# Recognition of a Rhodobacterales oxidoreductase by a nanobody

The target, an oxidoreductase from Rhodobacterales: MSLLIVDTLPEALAPDTALAAIDLGAPELRIAFPAFSDGRGFSLASILRRAGYAGRLIASGDLIPDQYRMALRAGFDAVEVSADKAARCNWEGWLARNPLPAQSYQSRLRATA

The starting nanobody, numbered sequentially along its chain: QVQLQESGGGLVQAGGSLRLSCAASGSIDDIDAMGWYRQAPGKEREFVAGIAADIFTEYADSVKGRFTISRDNAKNTVYLQMNSLKPEDTAVYYCAVIDLKAFIRGSLGPEDVDYWGQGTQVTVSS

Here is the predicted structure of the unmutated complex.
Amino acid sequence: MSLLIVDTLPEALAPDTALAAIDLGAPELRIAFPAFSDGRGFSLASILRRAGYAGRLIASGDLIPDQYRMALRAGFDAVEVSADKAARCNWEGWLARNPLPAQSYQSRLRATA
Amino acid sequence: QVQLQESGGGLVQAGGSLRLSCAASGSIDDIDAMGWYRQAPGKEREFVAGIAADIFTEYADSVKGRFTISRDNAKNTVYLQMNSLKPEDTAVYYCAVIDLKAFIRGSLGPEDVDYWGQGTQVTVSS
């Protein structure tokens, strides 16, 4: 799982997006995290993975470093934060002290099979 | 094997409320989406409400704003709170485990149900 730092957050699926509106054929989906205390994005990612979504999942928005392992467990391939958020939370410093596998969800799934 | 046991049905006057419960047992680790269907006499079984991951809900148009589905944190029990009941709501209500892929697609016909409960009668008198 990787960290993406951007100046402006791209458009992302709201965590309450109707499930029928989600394109499971898309190669990549972004799930918005409007606040770090909002756990709905982890539930959405977990549901998509259990339904067999094989594409890239990005957790995008107001995430703190303490949530990096939660995002990994929910099936995300990346966490995406603004440059301001990354600086305020010292995201890069945290990852340097807490190295995790950079493997994609699909690679992690194959490695455990 | 999943077993579903409904409770909370009964007779109520129009405008009244009932709360249905459904307890799941057996192979519960694979249950992701659960819901309620109903069958009135002479009609086909129809979708009423469904829930996945405790927060992703769907409702039939005829019950929106009146019925609320919820699920406990253990994901073994779902509830249907039925308010402002009408005589048209009279039916046998069935708890169901719904195929997750079908639920996500919005395909909520009875053919997409993996397991059914035995049903509980709800009768709304005018």
């Amino acid at each position: 799982m990787s960290l993406l730092i951007v100046d402006t957050l791209p458009e992302a699926l709201a965590p309450d997006t109707a499930l029928a509106a989600i394109d499971l054929g898309a190669p990549e989906l972004r799930i918005a995290f409007p606040a770090f205390s909002d756990g709905r994005g982890f539930s959405l990612a977990s549901i998509l993975r259990r339904a067999g979504y094989a594409g890239r999942l990005i957790a995008s928005g107001d995430l703190i470093p303490d949530q990096y392992r939660m995002a990994l467990r929910a099936g995300f391939d990346a966490v995406e934060v603004s440059a301001d958020k990354a600086a305020r939370c010292n995201w890069e410093g945290w990852l340097a002290r807490n190295p995790l596998p950079a493997q994609s969800y699909q690679s992690r799934l194959r490695a455990t099979a | 094997q999943v077993q579903l046991q409904e409770s909370g049905g009964g007779l109520v006057q129009a405008g009244g409320s009932l709360r249905l419960s459904c307890a799941a047992s057996g192979s519960i680790d694979d249950i992701d989406a659960m819901g309620w269907y109903r069958q009135a006499p002479g009609k086909e079984r129809e979708f009423v409400a469904g829930i996945a991951a405790d927060i992703f809900t769907e409702y039939a148009d005829s019950v929106k704003g009146r019925f609320t589905i919820s699920r406990d944190n253990a994901k073994n029990t779902v509830y249907l709170q039925m308010n402002s009941l009408k005589p048209e709501d009279t039916a046998v209500y069935y708890c169901a485990v719904i195929d997750l892929k079908a639920f996500i697609r919005g395909s909520l016909g009875p053919e997409d149900v993996d397991y059914w409960g035995q049903g509980t009668q709800v009768t709304v008198s005018s």

Every structure and outcome here reflects how a computer model saw the interface, and none was measured in a laboratory.

## CDR3 and the target's helices

The first variant, L100I, left predicted affinity essentially unchanged. Leu100 in the binder's CDR3 had rested against the target's helical residues Ile47, Arg50 and Ala51. Isoleucine, equally hydrophobic but branched closer to the backbone, kept Ile47 and Ala51 and lost Arg50 at no evident cost. The starting design remained the parent.

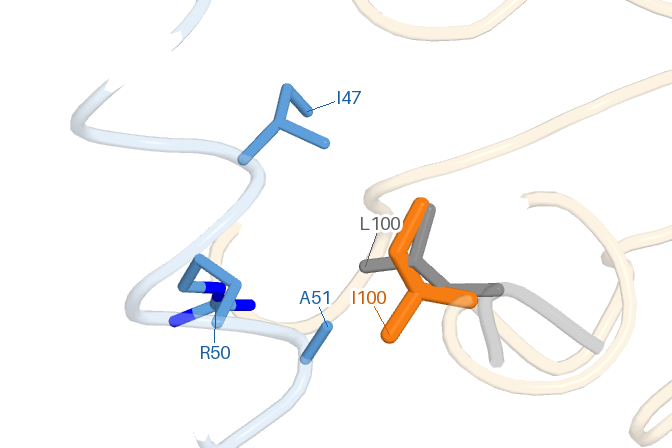
L100I beside the target's Ile47, Arg50 and Ala51, with the old side chain in gray, the new one in orange and target residues in blue. Each close-up shows one of several predicted models, with close polar atoms joined by dashes; a bond that most other predictions lack is treated as absent in the text.

With I104M, also in CDR3, predicted affinity increased. Ile104 had touched the target's Leu19 and Leu24, whereas methionine reached Leu19, Ile47 and Leu48 and preserved a backbone hydrogen bond to Ala20. The binder's Asp30 also gained a salt bridge to the target's Arg50. A flexible, unbranched side chain probably fitted more readily among these aliphatic residues. This variant became the parent.

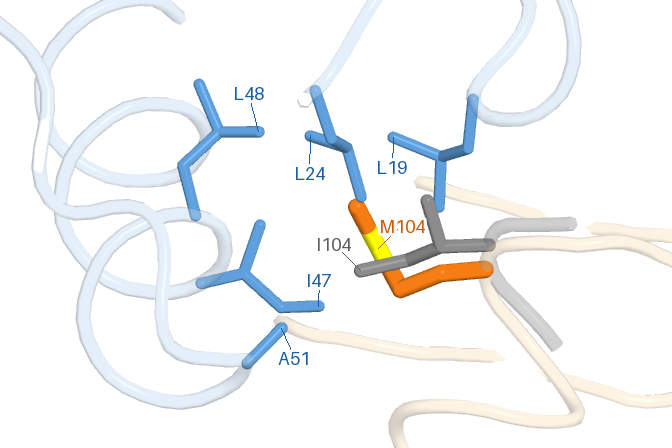
I104M among the target's Leu19, Leu24, Ile47 and Leu48.

## Across the three loops

D30Q/I55W/L100M/F103M brought a large decrease in predicted affinity and was set aside. In the parent, Asp30 had paired with the target's Arg50, Ile55 in CDR2 had met Arg40 and Ser43, Leu100 had lain along the helix, and Phe103 had touched Leu19. The variant could not be placed reliably on the target, so no single replacement could be blamed.

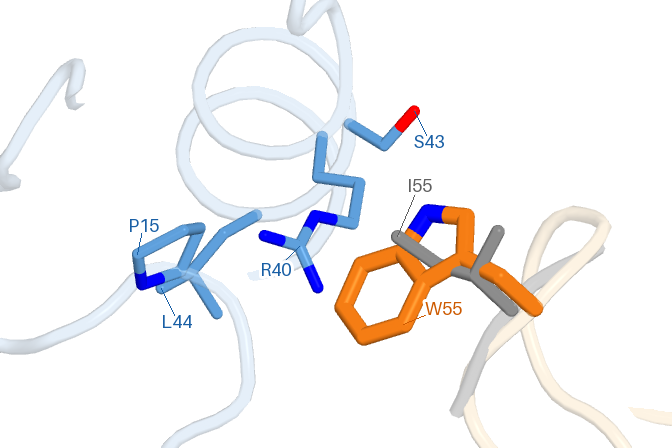
I55W near the target's Arg40, Ser43 and Leu44, with the variant superimposed on the parent's pose.

D29S/D30A/I31L/R105K made little difference to predicted affinity, and the parent was kept. In CDR1, Ala30 gave up the salt bridge to the target's Arg50, and Asp32 stopped lying against that arginine, while Leu31 settled against Ser46 and Arg50. Positions 29 and 105 remained marginal. Either the gains offset the losses, or the Asp30 bridge had been worth little.

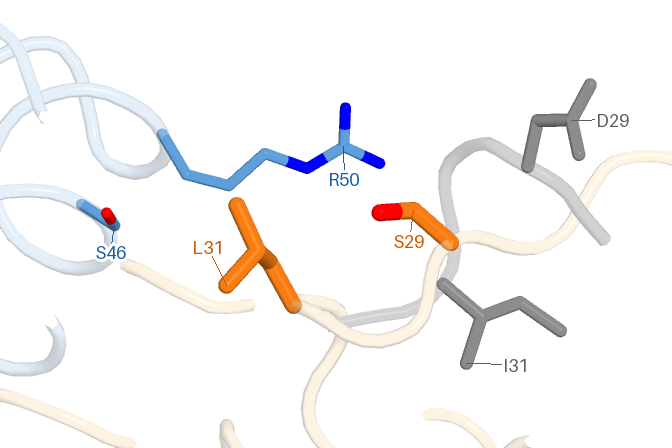
I31L and D29S by the target's Ser46 and Arg50, with the parent superimposed on the new pose.

Predicted affinity increased with I31L/A52V/F103Y/R105K, which became the parent. Ala52 in CDR2 had only grazed the target's Ile47, but the larger valine met both Ile47 and Leu19. Tyr103 kept an aromatic ring on Leu19, Leu31 had no stable contact, and Lys105 stayed at the fringe of Ala20. Elsewhere, the binder's Lys101 gained contact with Ala51, while Ile55 lost Ser43, Leu100 lost Ile47 and Met104 lost its backbone hydrogen bond. Better filling of hydrophobic space by valine was a plausible cause, though it was never tested alone.

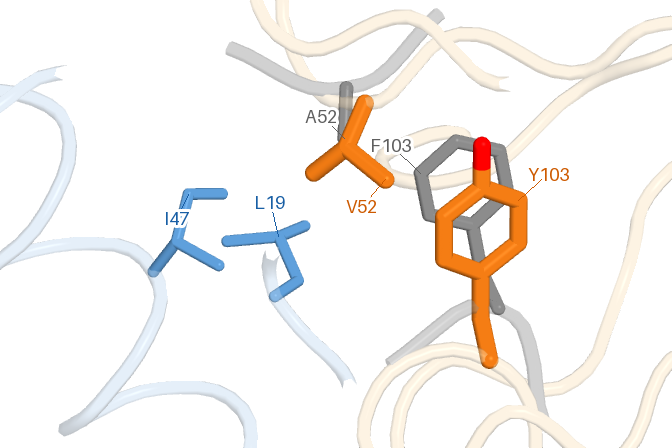
A52V and F103Y with the target's Leu19 and Ile47.

## CDR2 and the surface around Leu44

F56R sharply decreased predicted affinity. Phe56 in CDR2 had covered the target's Leu19, Ser43 and Leu44. Arginine hydrogen-bonded to the backbone of Pro15 and Thr17 and lay against Leu19, Leu44 and Ile47. In CDR1, Asp29 gained a salt bridge to Arg50 and Leu31 met Ser46 and Arg50, although Asp32 no longer rested on Arg50. The new bonds probably failed to repay the cost of drawing a charge out of water onto a hydrophobic surface. Phe56 was retained.

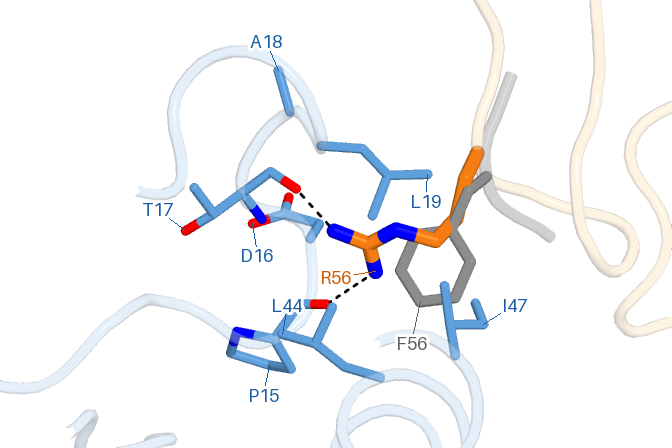
F56R with the target's Pro15, Thr17, Leu19, Leu44 and Ile47.

For D32R/V52H/F56W/L100A, predicted affinity decreased steeply, and no dependable binding arrangement emerged. The replacements reversed the charge that had paired with the target's Arg50, put larger rings at two positions facing Leu19, and shortened the side chain that had touched Arg50 and Ala51. Repulsion, crowding or lost hydrophobic contact could each have contributed. The parent stood.

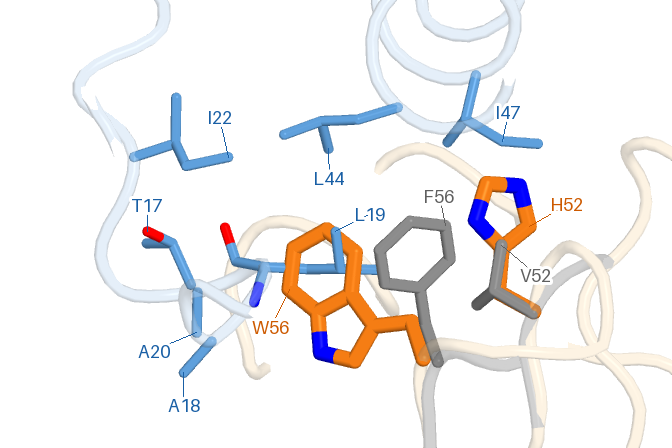
F56W and V52H near the target's Leu19, Leu44 and Ile47, with the variant superimposed on the parent's pose.

## The hydrophobic patch and its margins

M104L decreased predicted affinity and was not adopted. Met104 had spanned the target's Leu19, Leu24, Ile47 and Leu48. Leucine held Leu19 and Ile47 and picked up Ala51, but let go of Leu24 and Leu48. Since both side chains are hydrophobic, the difference probably lay in shape and reach.

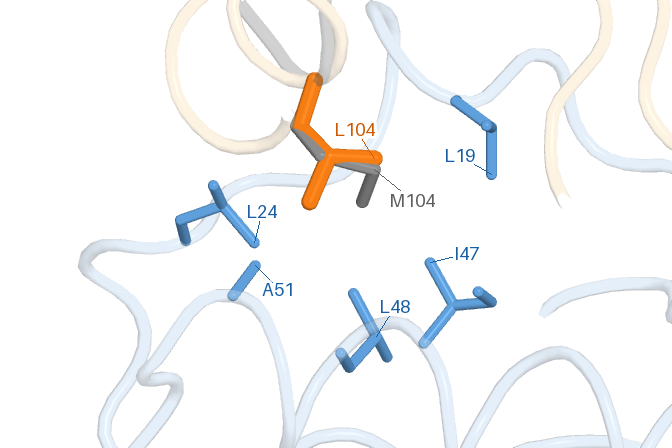
M104L among the target's Leu19, Leu24, Ile47, Leu48 and Ala51.

The reversion L31I had no appreciable effect on predicted affinity. Neither isomer made lasting contact with the target from this CDR1 position, which suggested that Leu31 had added little to the earlier combined gain. Leucine stayed in the parent.

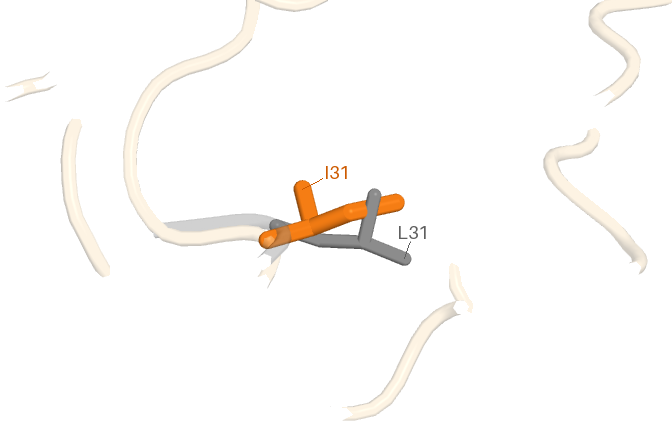
L31I, with no target residue close enough to be drawn.

Predicted affinity also held steady with K101L. Lys101 in CDR3 had leaned on the target's Ala51, whereas leucine only skimmed Ala51 and Leu24, and the binder's Ala53 gained contact with Ile47. The lysine's charge seemed dispensable, but a hydrophobic substitute offered no advantage and was not carried forward.

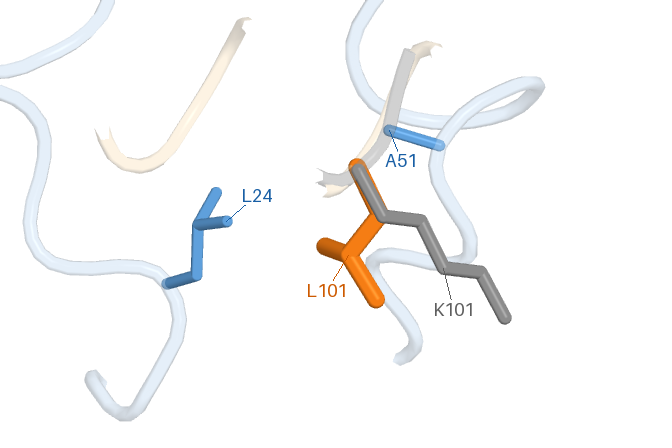
K101L beside the target's Leu24 and Ala51.

A large decrease in predicted affinity followed D30L/I55S/L100V/K105I, and the parent was kept. Asp30 and Lys105 had made little or no contact, while Ile55 had touched the target's Arg40 and Leu100 had touched Arg50 and Ala51. Shrinking those two hydrophobic side chains may have been the problem, but the variant's placement was too uncertain to tell.

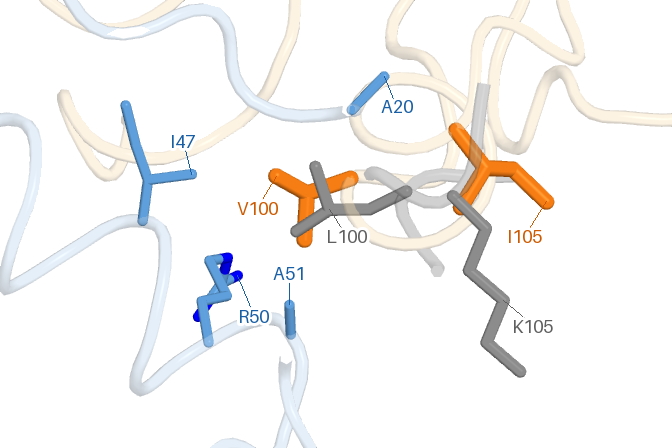
L100V and K105I near the target's Ala20, Ile47, Arg50 and Ala51.

D29T/L100Y/M104L/K105R likewise decreased predicted affinity greatly and was discarded, with no trustworthy complex to inspect. Positions 29 and 105 had been peripheral. M104L had already been unfavorable alone, and the greater loss here may have reflected a bulky tyrosine crowding the target's Arg50 and Ala51, where Leu100 had sat.

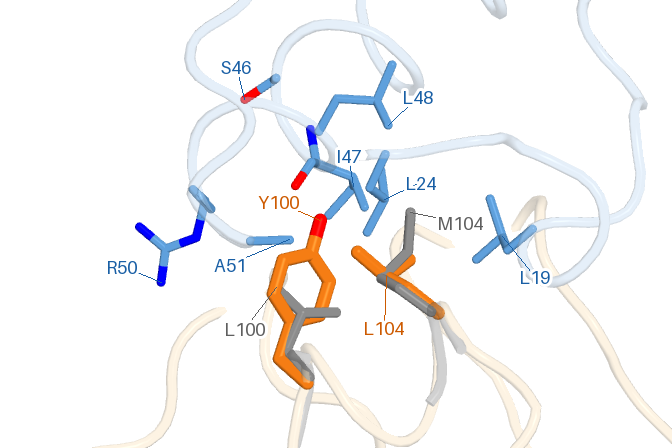
M104L and L100Y near the target's Leu19, Ile47, Arg50 and Ala51, with the variant superimposed on the parent's pose.

Restoring the original residue by M104I decreased predicted affinity. Isoleucine touched the target's Leu19 and Leu24 but fell short of Ile47 and Leu48, and the binder's Phe56 lost Ser43. Both branched side chains had thus missed Leu48 and fared worse, supporting the idea that methionine's reach mattered. Met104 remained.

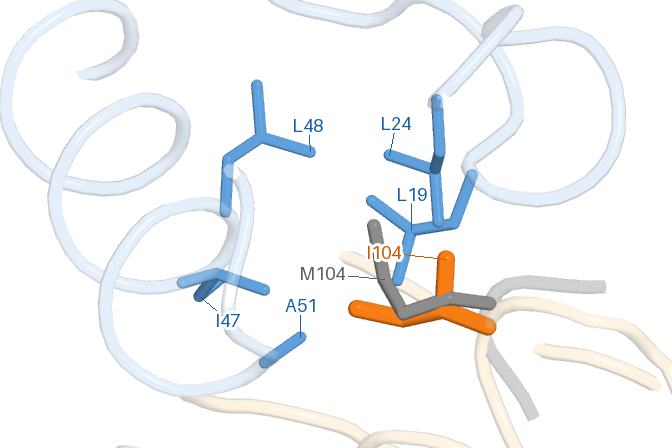
M104I among the target's Leu19, Leu24, Ile47 and Leu48.

## CDR2 and the face around Ile47

F56L increased predicted affinity and gave a new parent. The binder shifted on the target, and position 56 exchanged Leu19, Ser43 and Leu44 for Leu44 and Ile47. Asp29 gained a salt bridge to Arg50 and Leu31 met Ser46 and Arg50, while Asp32 ceased to lie against Arg50 and Val52 left Leu19. The same CDR1 changes had accompanied the unfavorable F56R, so they were unlikely to explain the gain alone. More probably, a compact, uncharged side chain let CDR2 sit better on the helix.

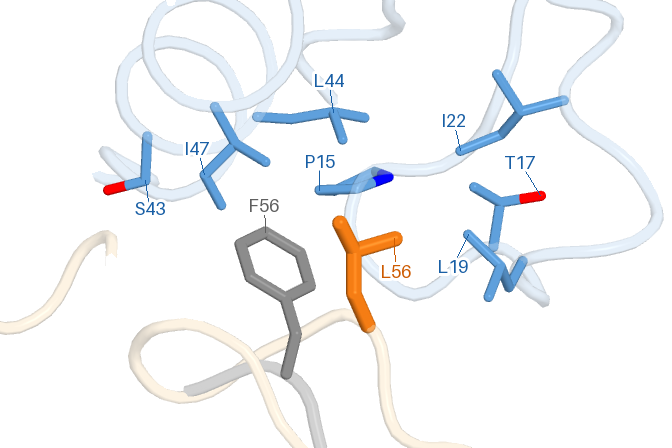
F56L with the target's Leu19, Ser43, Leu44 and Ile47.

With I55T/L56H/K101I/K105W, predicted affinity decreased drastically, and the binder's position became uncertain. In the shifted parent, Ile55 had stretched across the target's Arg40, Ser43, Leu44 and Ile47, with Leu56 alongside. Making both more polar may have undermined this patch, although the CDR3 replacements near Ala51 and Leu24 could also have contributed. None was retained.

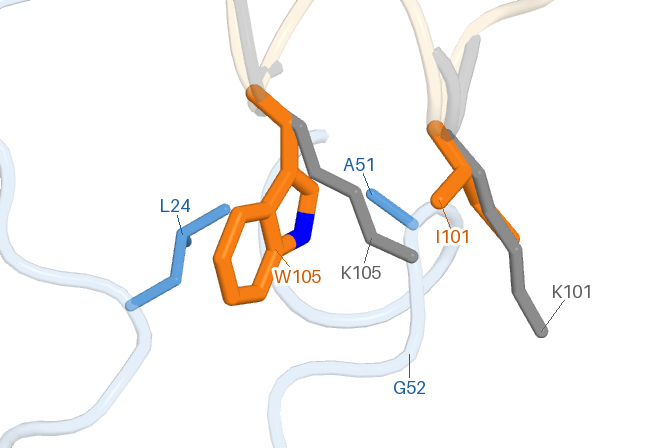
K101I and K105W near the target's Leu24, Ala51 and Gly52, with the variant superimposed on the parent's pose.

D32Q/I55V/L56Y/L100I was rejected after a large decrease in predicted affinity. Gln32 lost the salt bridge to the target's Arg50, and the shorter Val55 merely brushed Arg40. Tyr56 hydrogen-bonded to the backbone of Pro15 and Arg40 while touching Leu19, Leu44 and Ile47, and Ile100 kept leucine's contacts. The binder's Val52 regained Leu19, and Met104 traded Ile47 for Leu24. As with Arg56, added hydrogen bonds did not translate into a better design.

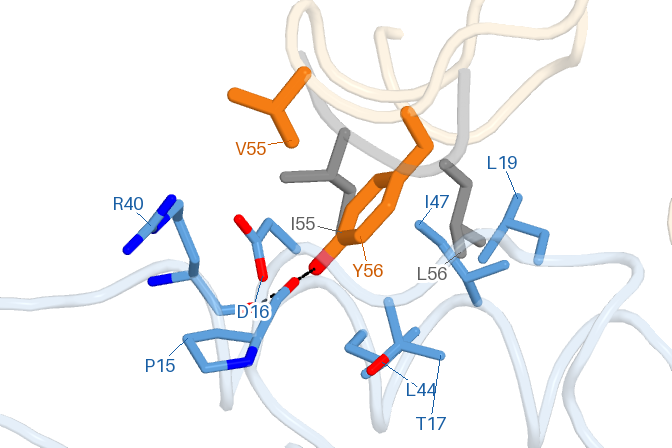
L56Y and I55V with the target's Pro15, Leu19, Arg40, Leu44 and Ile47.

## The binder's acidic residues

On its own, D32Q left predicted affinity about the same, and the parent was kept. The neutral amide gave up the salt bridge and only grazed the target's Arg50, perhaps cheaply because Asp29 offered another partner. Since L100I had also been neutral in the starting design, the preceding loss most likely arose from I55V, L56Y or their combination.

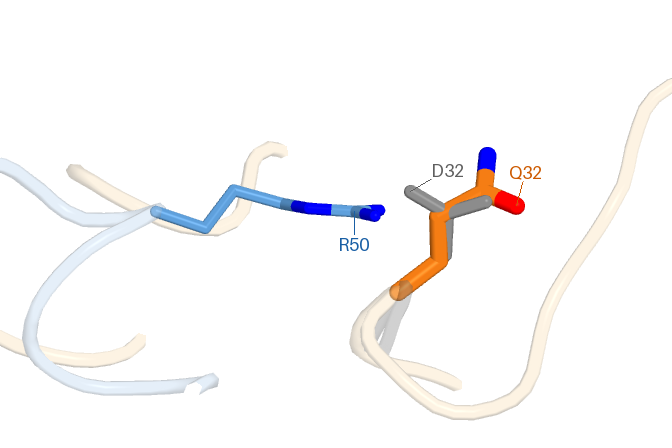
D32Q beside the target's Arg50.

D112N produced no real change in predicted affinity and was not adopted. Neither aspartate nor asparagine at this CDR3 position made persistent contact with the target, so removing the charge had little to disturb.

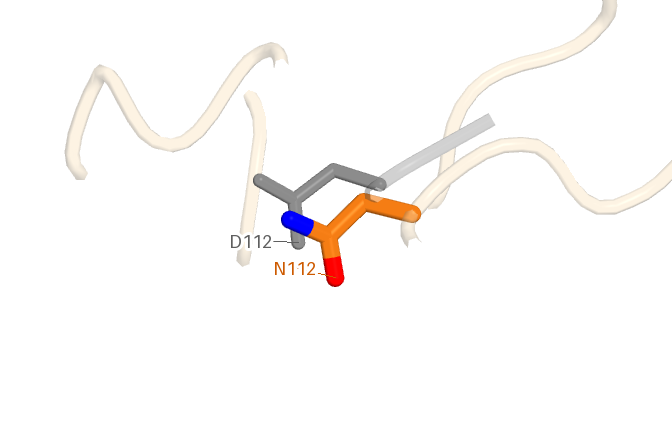
D112N, with no target residue close enough to be drawn.

## The assembled interface

The best design carried I31L/A52V/F56L/F103Y/I104M/R105K. Its predicted affinity was far higher than that of the start, though the modelled interface was only moderately certain.

Its sequence: QVQLQESGGGLVQAGGSLRLSCAASGSIDDLDAMGWYRQAPGKEREFVAGIVADILTEYADSVKGRFTISRDNAKNTVYLQMNSLKPEDTAVYYCAVIDLKAYMKGSLGPEDVDYWGQGTQVTVSS

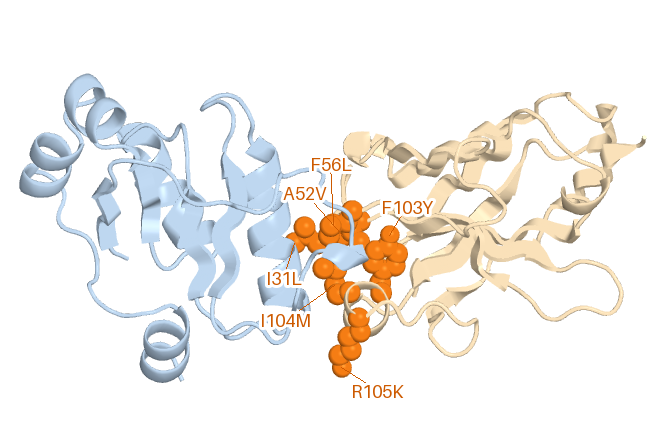
The whole final complex, with the target in pale blue, the binder in pale orange and side chains that differ from the start as orange spheres.

The predictions favored hydrophobic coverage of the target's Leu19, Leu44, Ile47 and Ala51. The clearest preferences in the binder were compact leucine at 56 and flexible methionine at 104, which in the final pose touched Leu19, Ile47 and Ala51. Val52 and Ile55 on the helix and aromatic Tyr103 on Leu19 completed the patch, although none was tested alone. Position 100 accepted leucine or isoleucine.

Polar contacts appeared secondary. The binder's Asp29 and Asp32 paired with the target's Arg50, and Glu58 hydrogen-bonded to the backbone of Leu19, but the Asp32 bridge was expendable. Positions 31, 101 and 112 tolerated the single replacements tried.

The predictions argued against arginine at 56 and branched side chains at 104. More tentatively, because the evidence came from combined replacements, they also disfavored polar or bulky rings at 56 and departures from isoleucine at 55.